A minibinder against a Bacillus toyonensis polysaccharide deacetylase

An exposed strand edge poses a double chemical problem: its backbone needs hydrogen-bond partners, while the greasy side chains around it need cover from water. This site, on a polysaccharide deacetylase family protein from Bacillus toyonensis, combined such edges with a helical surface and scattered charges. All structures here were modeled, so every effect on binding is a prediction and none is a measurement.

The target sequence, possibly a single domain of the protein: MLYILSENNIPATFFVVGQQIKWFPEILKRIIREEHALGNHSWSHPNFIKLTTSQVKEEVLSTEDEIISLTGNKPTLFRPPYGECTKADFQMIDGLVYKLIMWSVDTLDWSGISSEQILSIVKEIYYLEQ

The starting 70-residue binder: RSRSYRIIMRFIRFSKEDGPGYVLVSIYDEDAKEKRYLMMEVIIHNVESEEEARRGAARIFEMLAEALQQ

Modelled complex:
């Protein structure tokens, strides 16, 4: 068993895309077992600005249902795709009892660090597909 | 027959406007045609340096790799 939060775990919040994560229930089980926070990141990661509020609601509820099915609990954290949604979407999602996590990339300032940095880490995982 | 899939982690952002820093990590599944499917975004809390951010991202990757390999 990996250590929980004291040595090997940095506290994290995982916002999952329902359409993708439903094929990897082991990941959800591990997140819960290690006591990380789990949030909703829509079903298909669409640009919410191009959707009606009714379509946005379906995106939120579809992933909510998948998370409940796999973990037994409704998530209470939601992060919209690209960190953006309309005011109407915000109000509707808030009414579904979510705290919205909307962080922008416009400006990032870190004491002793002069700019935003982007790293790419590529790892390969081999498995049999059939 | 076996295949390889890539889990791609992008270490995207620092912020210190609201207290301790954090890192946003994007996790993708990439198919053989190099099309990416976002699986999740992960916020790592209480990150105070680039080194700590890299270590946090690496630990998340190790957890994902273990979960995917059973």
């Amino acid at each position: 068993m990996l250590y929980i939060l004291s040595e090997n775990n940095i506290p994290a919040t995982f916002f999952v895309v329902g359409q993708q994560i439903k094929w990897f229930p082991e990941i959800l089980k591990r997140i819960i077992r290690e006591e990380h926070a789990l949030g909703n990141h829509s079903w298909s990661h669409p640009n919410f600005i191009k959707l009606t509020t009714s379509q946005v609601k379906e995106e939120v509820l579809s992933t909510e249902d998948e998370i409940i099915s796999l973990t037994g609990n409704k998530p209470t954290l939601f992060r919209p795709p690209y960190g953006e949604c309309t005011k109407a979407d915000f109000q509707m999602i808030d009414g579904l009892v979510y705290k919205l996590i909307m962080w922008s990339v416009d400006t990032l300032d870190w004491s002793g660090i002069s700019s935003e940095q982007i790293l790419s880490i590529v790892k390969e995982i081999y498995y049999l597909e059939q | 027959r076996s295949r390889s899939y890539r889990i791609i982690m992008r270490f995207i952002r620092f912020s210190k406007e609201d207290g301790p820093g954090y890192v946003l990590v994007s996790i993708y599944d990439e198919d053989a045609k190099e099309k990416r499917y976002l699986m999740m975004e992960v916020i790592i809390h209480n990150v105070e340096s680039e080194e700590e951010a890299r270590r946090g991202a690496a630990r998340i990757f190790e957890m994902l790799a273990e979960a995917l390999q059973q």

The binder had three strands and a helix. Its third strand paired with the target backbone between Thr13 and Val17, its first strand ran beside the target stretch from Leu119 to Glu129, and its helix lay against the target's Phe14, Ile27 and Arg30. Substitutions below always refer to the binder.

Binding to the target was examined for Ser4Asp + Glu41Arg + Val42Glu, and the prediction was a large loss relative to the starting design. Binder Glu41 had formed a salt bridge with target Arg79, while Val42 and Ser4 rested on the target's Phe14 and Tyr126. The variant had no reliable pose. Facing one arginine with another and placing acids against aromatic rings were both plausible causes.

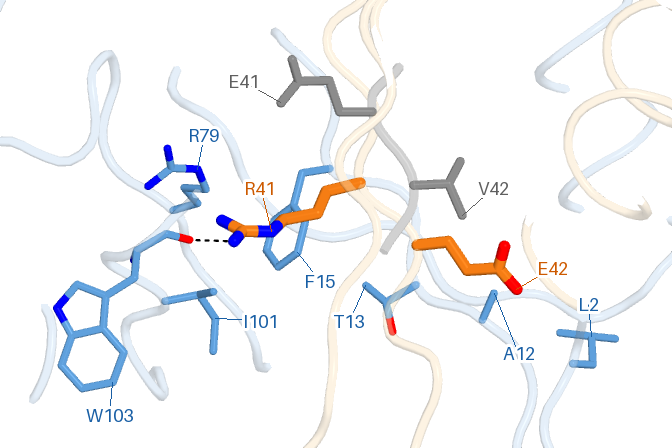
Glu41Arg and Val42Glu near target Thr13, Phe15 and Arg79, with old side chains gray, new ones orange and target residues blue. The close-ups each come from a single predicted structure, whose polar contacts are dashed; only those that persist from model to model count as bonds in the text.

Swapping in Ile8Thr + Asp18Arg left the binder a stronger predicted partner. Ile8, in the first strand, had only grazed target Ile121 and Val122, and Thr8 made no lasting contact. Neither did loop position 18, before or after. Elsewhere, binder Tyr5 gained packing on target Phe24, while Phe11 lost its backbone bond to target Leu119. These contacts did not clearly explain the gain. The variant became the running best.

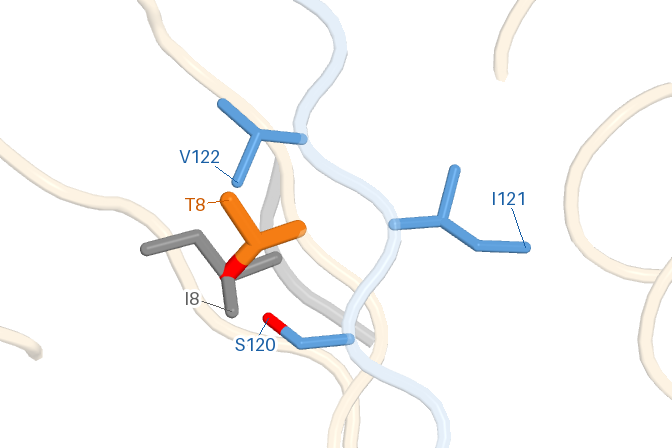
Ile8Thr beside target Ser120, Ile121 and Val122.

Predicted binding after Arg1Gln + Arg3His + Ile12Met was much weaker. Gln1 lacked the salt bridge that Arg1 had made with target Glu129, and position 12 moved from target Leu119 to Val105. The pose shifted, taking binder Tyr5 from the target's Phe24 and Tyr127 to the backbone of its Gly112 and Ile113. The first strand had apparently found a poorer berth.

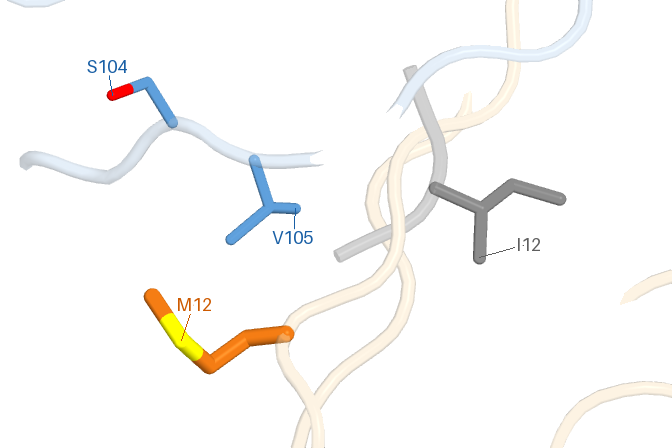
Ile12Met near target Ser104 and Val105, with the old binder laid onto the new pose.

Ser4Thr + Ile12Met could be thought of as a steep downgrade to predicted binding. Binder Ser4 had hardly reached target Tyr127, whereas Ile12 had packed on target Leu119. No dependable pose emerged. Methionine is more flexible and less suited to a strand than branched isoleucine, which made it a suspect, though it was never tested alone.

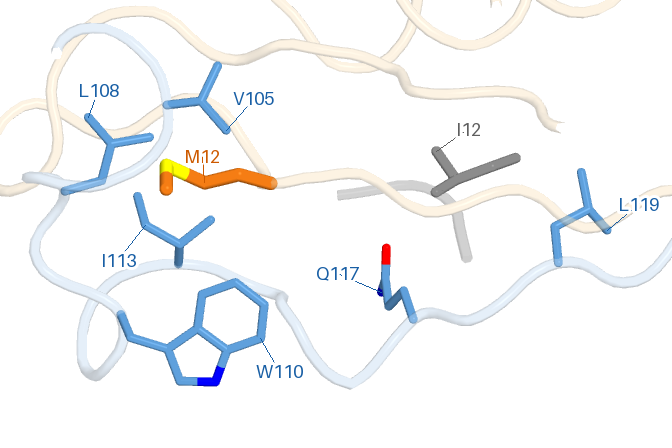
Ile12Met near target Trp110, Ile113 and Leu119, with the variant laid onto the earlier pose.

For Arg10Glu + Glu52Lys + Ala67Glu, the modeled result was a large loss relative to the running best. Binder Arg10 and Glu52 had been marginal to the interface, but Ala67 sat on the helix against target Ile27 and Arg30. The variant could not be placed with confidence. Glutamate may have been too large and polar for that spot, or the charge reversals may have unsettled the binder itself.

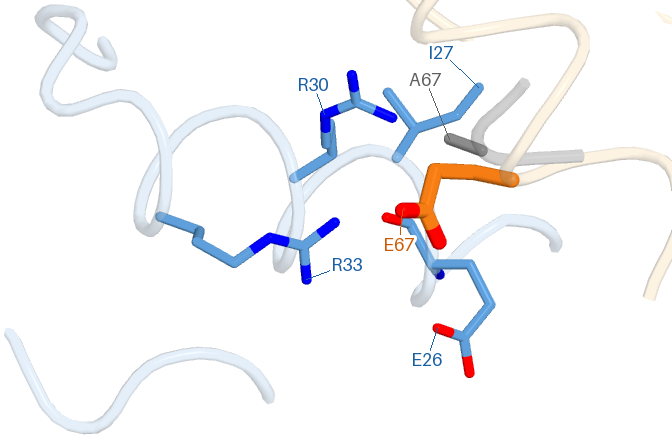
Ala67Glu near target Glu26, Ile27, Arg30 and Arg33, with the variant laid onto the earlier pose.

Swapping in Ile12Glu + Ile43Val + Leu64Phe made for a far weaker binder in the model. The original residues had packed on the target's Leu119, Phe15 and Ile27, respectively, and the variant's pose was unresolved. Adding a charge, removing a carbon and introducing a bulky ring could each have spoiled a nonpolar fit.

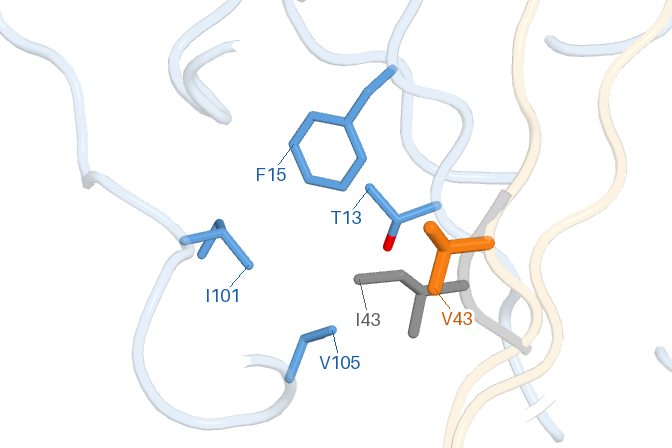
Ile43Val near target Thr13, Phe15 and Ile101, with the variant laid onto the earlier pose.

Binding after Ser4Thr + Arg10Glu was predicted to be far weaker. These first-strand positions had merely brushed target Tyr127 and Val122, yet no credible pose remained. The contacts offered no explanation. Both substitutions had appeared in earlier losing variants, but always in company, so neither could be singled out.

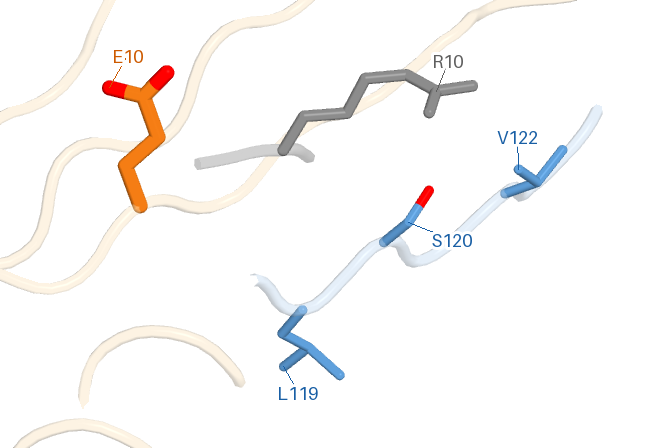
Arg10Glu near target Leu119, Ser120 and Val122, with the variant laid onto the earlier pose.

Glu41Thr + His45Leu + Gln70Asp amounted to a predicted downgrade. Binder Thr41 kept the backbone bond to target Phe15 and hydrogen-bonded to target His41, but the salt bridge to Arg79 was gone. Binder His45, in the loop after the third strand, had hydrogen-bonded to target Pro11 and Thr13; leucine instead packed on target Leu2. Position 70 stayed peripheral. Losing polar anchors along this edge was the likely cost.

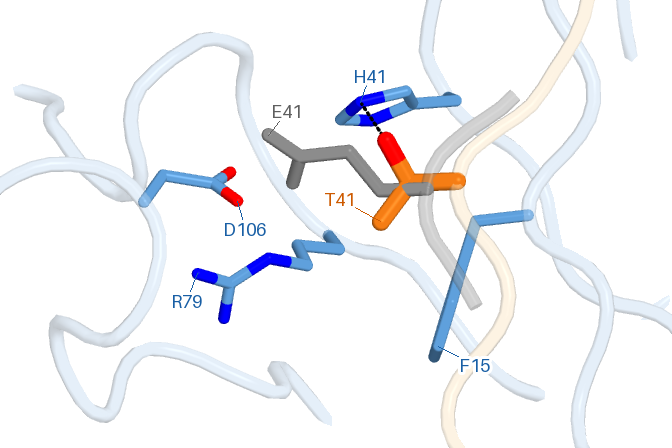
Glu41Thr among target Phe15, His41, Arg79 and Asp106.

Binding was examined for Arg3Lys + Tyr22Gln + Tyr37Phe, and the computed result was a large loss. Gln22, in the second strand, lacked the hydrogen bond that Tyr22 had made to the backbone of target Ser104. Phe37 still packed on target Gln20 and also reached Trp23. However, the pose shifted, and binder Lys3 and Tyr5 moved toward target Ile113, with Tyr5 leaving Phe24 and Tyr127. The rearrangement resembled that seen with Arg3His, hinting that a lightly touching residue might help position a strand.

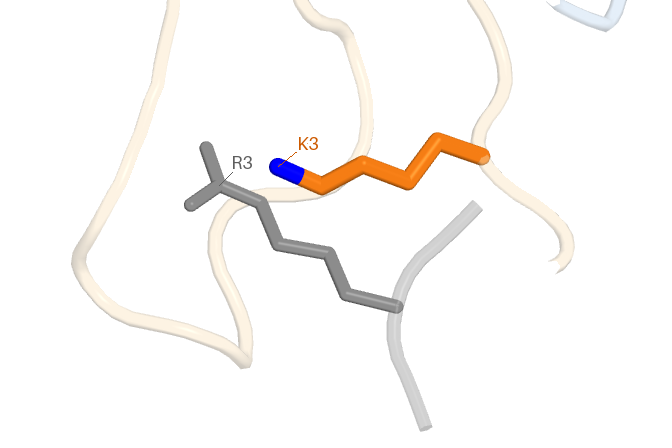
Arg3Lys, with the old binder laid onto the new pose and no target residue close enough to draw.

Swapping in Arg3Trp + Tyr5Ser + Glu41Thr gave a weaker predicted binder. Trp3 found no steady partner, and Ser5 was presumably too small to replace the tyrosine ring on target Phe24 and Tyr127. Thr41 again gave up the salt bridge to target Arg79. In the shifted pose, binder Arg18 paired with target Asp106, but Leu38 and Met39 lost their hold on target Val17.

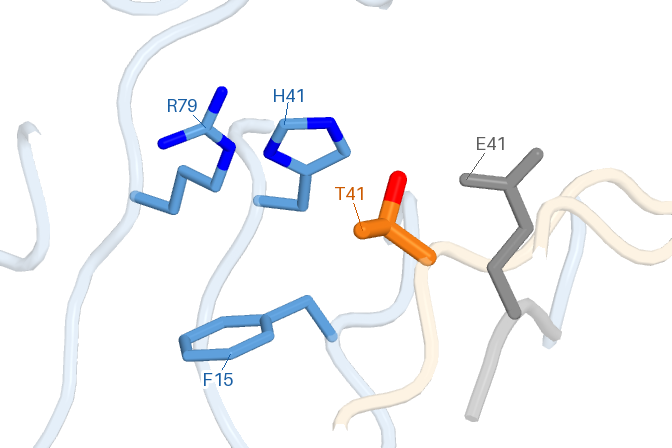
Glu41Thr beside target Phe15, His41 and Arg79.

Modeled binding after Asn46Arg + Phe61Tyr was weaker. Loop residue Asn46 had packed on target Ile10, whereas arginine only skimmed target Leu2. On the helix, Tyr61 kept the packing on target Lys123, added Ile125 and hydrogen-bonded to the backbone of Glu124. Those additions did not yield a better design, perhaps because the loop contact mattered more.

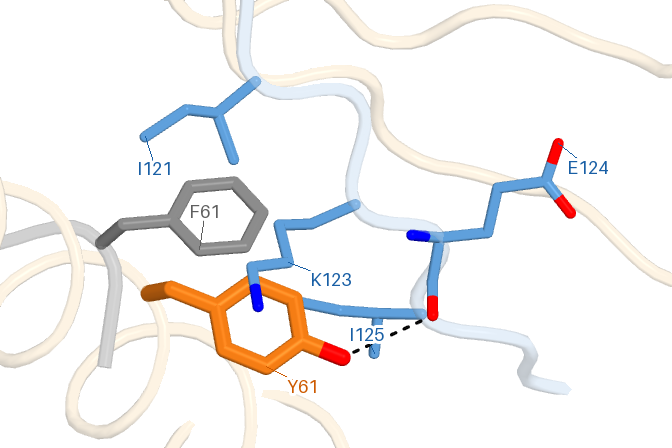
Phe61Tyr beside target Ile121, Lys123, Glu124 and Ile125.

His45Met + Asn46Phe + Glu52Phe counted as a severe downgrade in predicted binding. Binder His45 and Asn46 had met the target from Ile10 to Thr13, with Glu52 just touching Ile10. The model settled on no trustworthy pose. As with leucine, methionine at 45 could not reproduce histidine's side-chain hydrogen bonding, and the new rings may have crowded the loop.

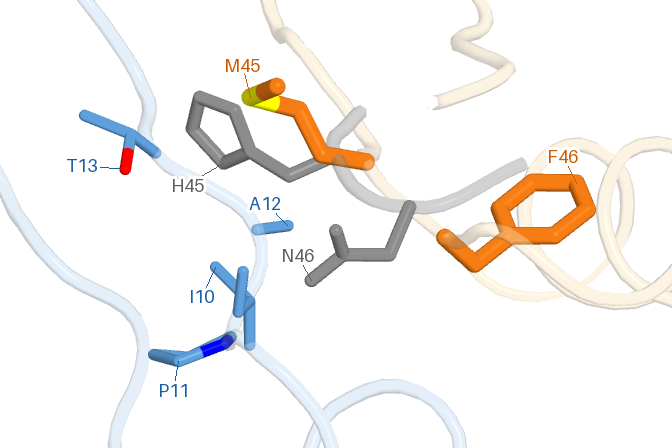
His45Met and Asn46Phe near target Ile10, Pro11, Ala12 and Thr13.

For Ile7Leu + Tyr22Phe + Tyr37Glu, the predicted result was a loss relative to the running best. Leu7 lost isoleucine's faint contact with target Lys123 and Ile125. Phe22, lacking a hydroxyl, traded the bond to target Ser104 for packing on Trp103, while Glu37 still lay on target Gln20. The pose shifted and binder Tyr5 left target Tyr127, so the cost may have been spread across the interface.

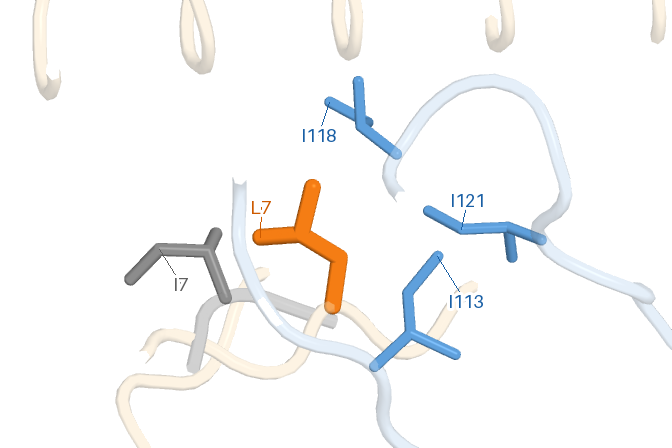
Ile7Leu near target Ile113, Ile118 and Ile121, with the old binder laid onto the new pose.

Swapping in Met39Phe + Glu66Gln left the binder much weaker by prediction. Phe39 kept the packing on target Gln20 and Phe24 and reached Ile27, but the backbone bond to Val17 disappeared. Gln66 reduced the helix's salt bridge with target Arg30 to a hydrogen bond, and binder Ala67 slipped off that arginine as the pose moved. A rigid ring and a missing charge could both have contributed.

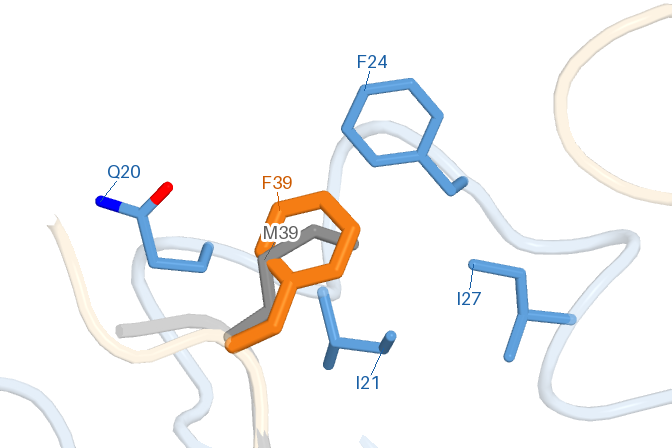
Met39Phe among target Gln20, Ile21, Phe24 and Ile27.

Expected binding after Tyr22Phe + Leu38Ala was far weaker. Phe22 lost the bond to target Ser104 and this time found no replacement. Binder Leu38 had covered target Val17 and His45, while alanine reached only the histidine. The pose shifted, and binder Met39 and Phe61 left target Phe24 and Lys123. Shrinking position 38 may have removed support for the third strand.

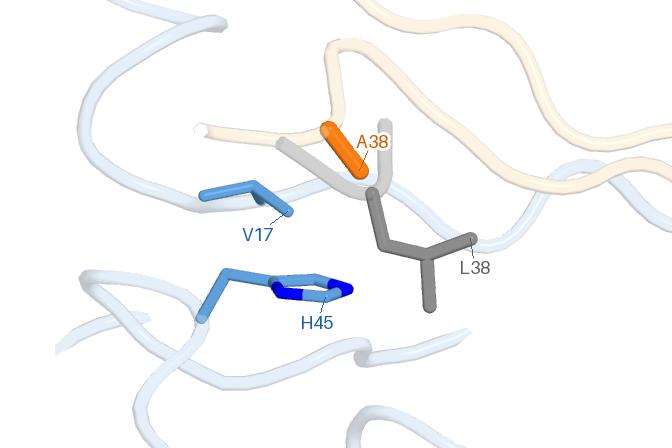
Leu38Ala near target Val17 and His45, with the old binder laid onto the new pose.

Gly21Ala + Tyr37Glu + Phe61Tyr could be thought of as an upgrade to predicted binding. Position 21 had no steady target contact either way, and Glu37 and Tyr61 touched the target more lightly than their predecessors. The pose shifted, however: binder Ile27 came to pack on the target's Phe24 and Ile27, and binder Arg36 on its Trp23, while Leu38 and Met39 released target Val17. Alanine may have steadied the second strand, since glycine is so flexible, but its effect was not isolated. The other substitutions had each appeared in a losing variant, a reminder that a combination's outcome does not judge every member. This became the running best.

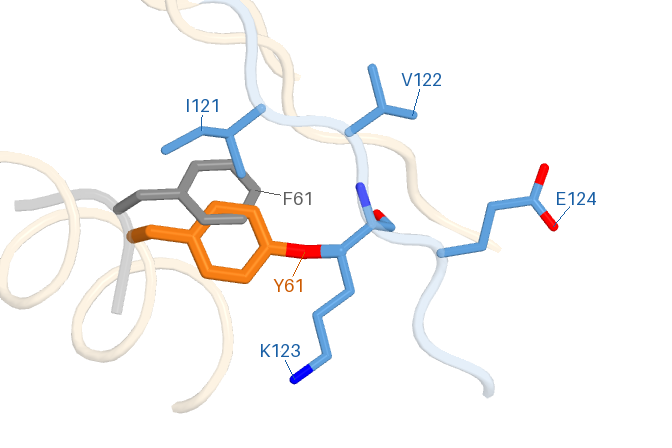
Phe61Tyr near target Ile121, Val122, Lys123 and Glu124.

Binding was examined for Arg1Gln + Asp29Met, and the prediction was a loss relative to the running best. Gln1 gave up a faint contact around target Glu129. Met29, in the second strand, retained aspartate's packing on target Phe24 and added target Ile27. Yet the pose moved, binder Ile27 lost both of those partners, and Tyr5 left Phe24. Methionine may have displaced its neighbors from a patch that was already covered.

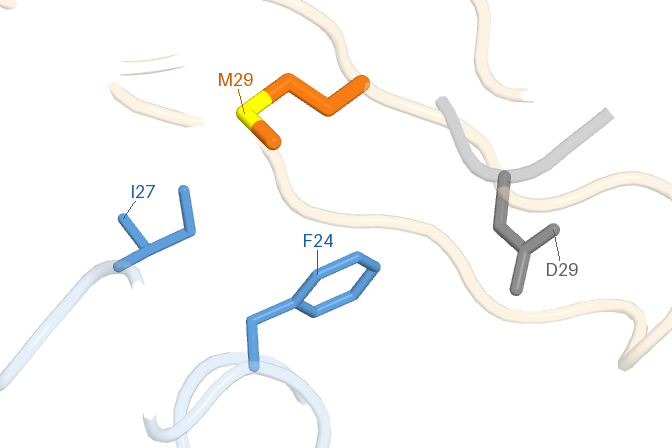
Asp29Met beside target Phe24 and Ile27, with the old binder laid onto the new pose.

The best design overall carried Ile8Thr + Asp18Arg + Gly21Ala + Tyr37Glu + Phe61Tyr. It was predicted to bind better than the start, with a confidently modeled interface.

Its sequence: RSRSYRITMRFIRFSKERGPAYVLVSIYDEDAKEKRELMMEVIIHNVESEEEARRGAARIYEMLAEALQQ

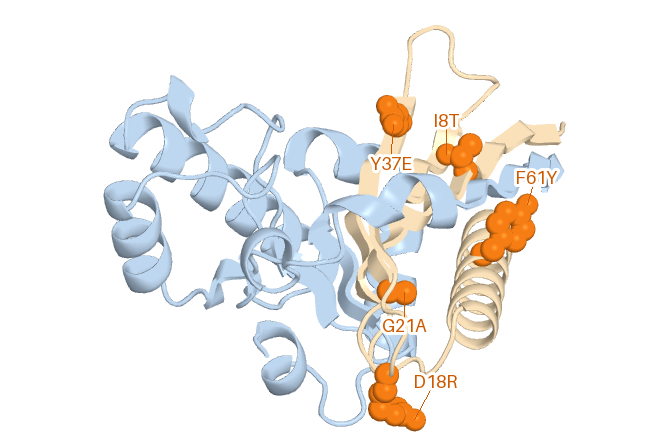
The final complex, with the target pale blue, the binder pale orange and side chains that differ from the start as orange spheres.

The predictions favor a binder that pairs its backbone with target Pro11, Thr13 and Phe15, using positions 45, 43 and 41. Along that edge they favor glutamate at 41 for target Arg79 and His41, nonpolar branched residues at 42 and 43 for target Phe14, Phe15 and Trp103, and histidine at 45 for target Thr13.

They also favor nonpolar cover for the target's Phe14, Phe24 and Ile27, shared among binder Tyr5, Ile27, Leu38, Met40, Ile60, Met63, Leu64 and Leu68. Target Arg30 appears to suit an acid at 66 beside a small residue at 67, and target Trp103 a tyrosine at 22.

Because substitutions always came in groups, the cautions are inferences. The models argue against removing the charge at 41 or 66, making 45 purely nonpolar, shrinking 5 or 38, and putting charges into nonpolar contacts. Replacing Arg3 or Ile12 also accompanied losses every time. Extra contacts at one position were a poor guide, and the predicted gains came from changes at positions with little or no target contact in the resulting designs, while the pairing from 41 to 45 stayed intact.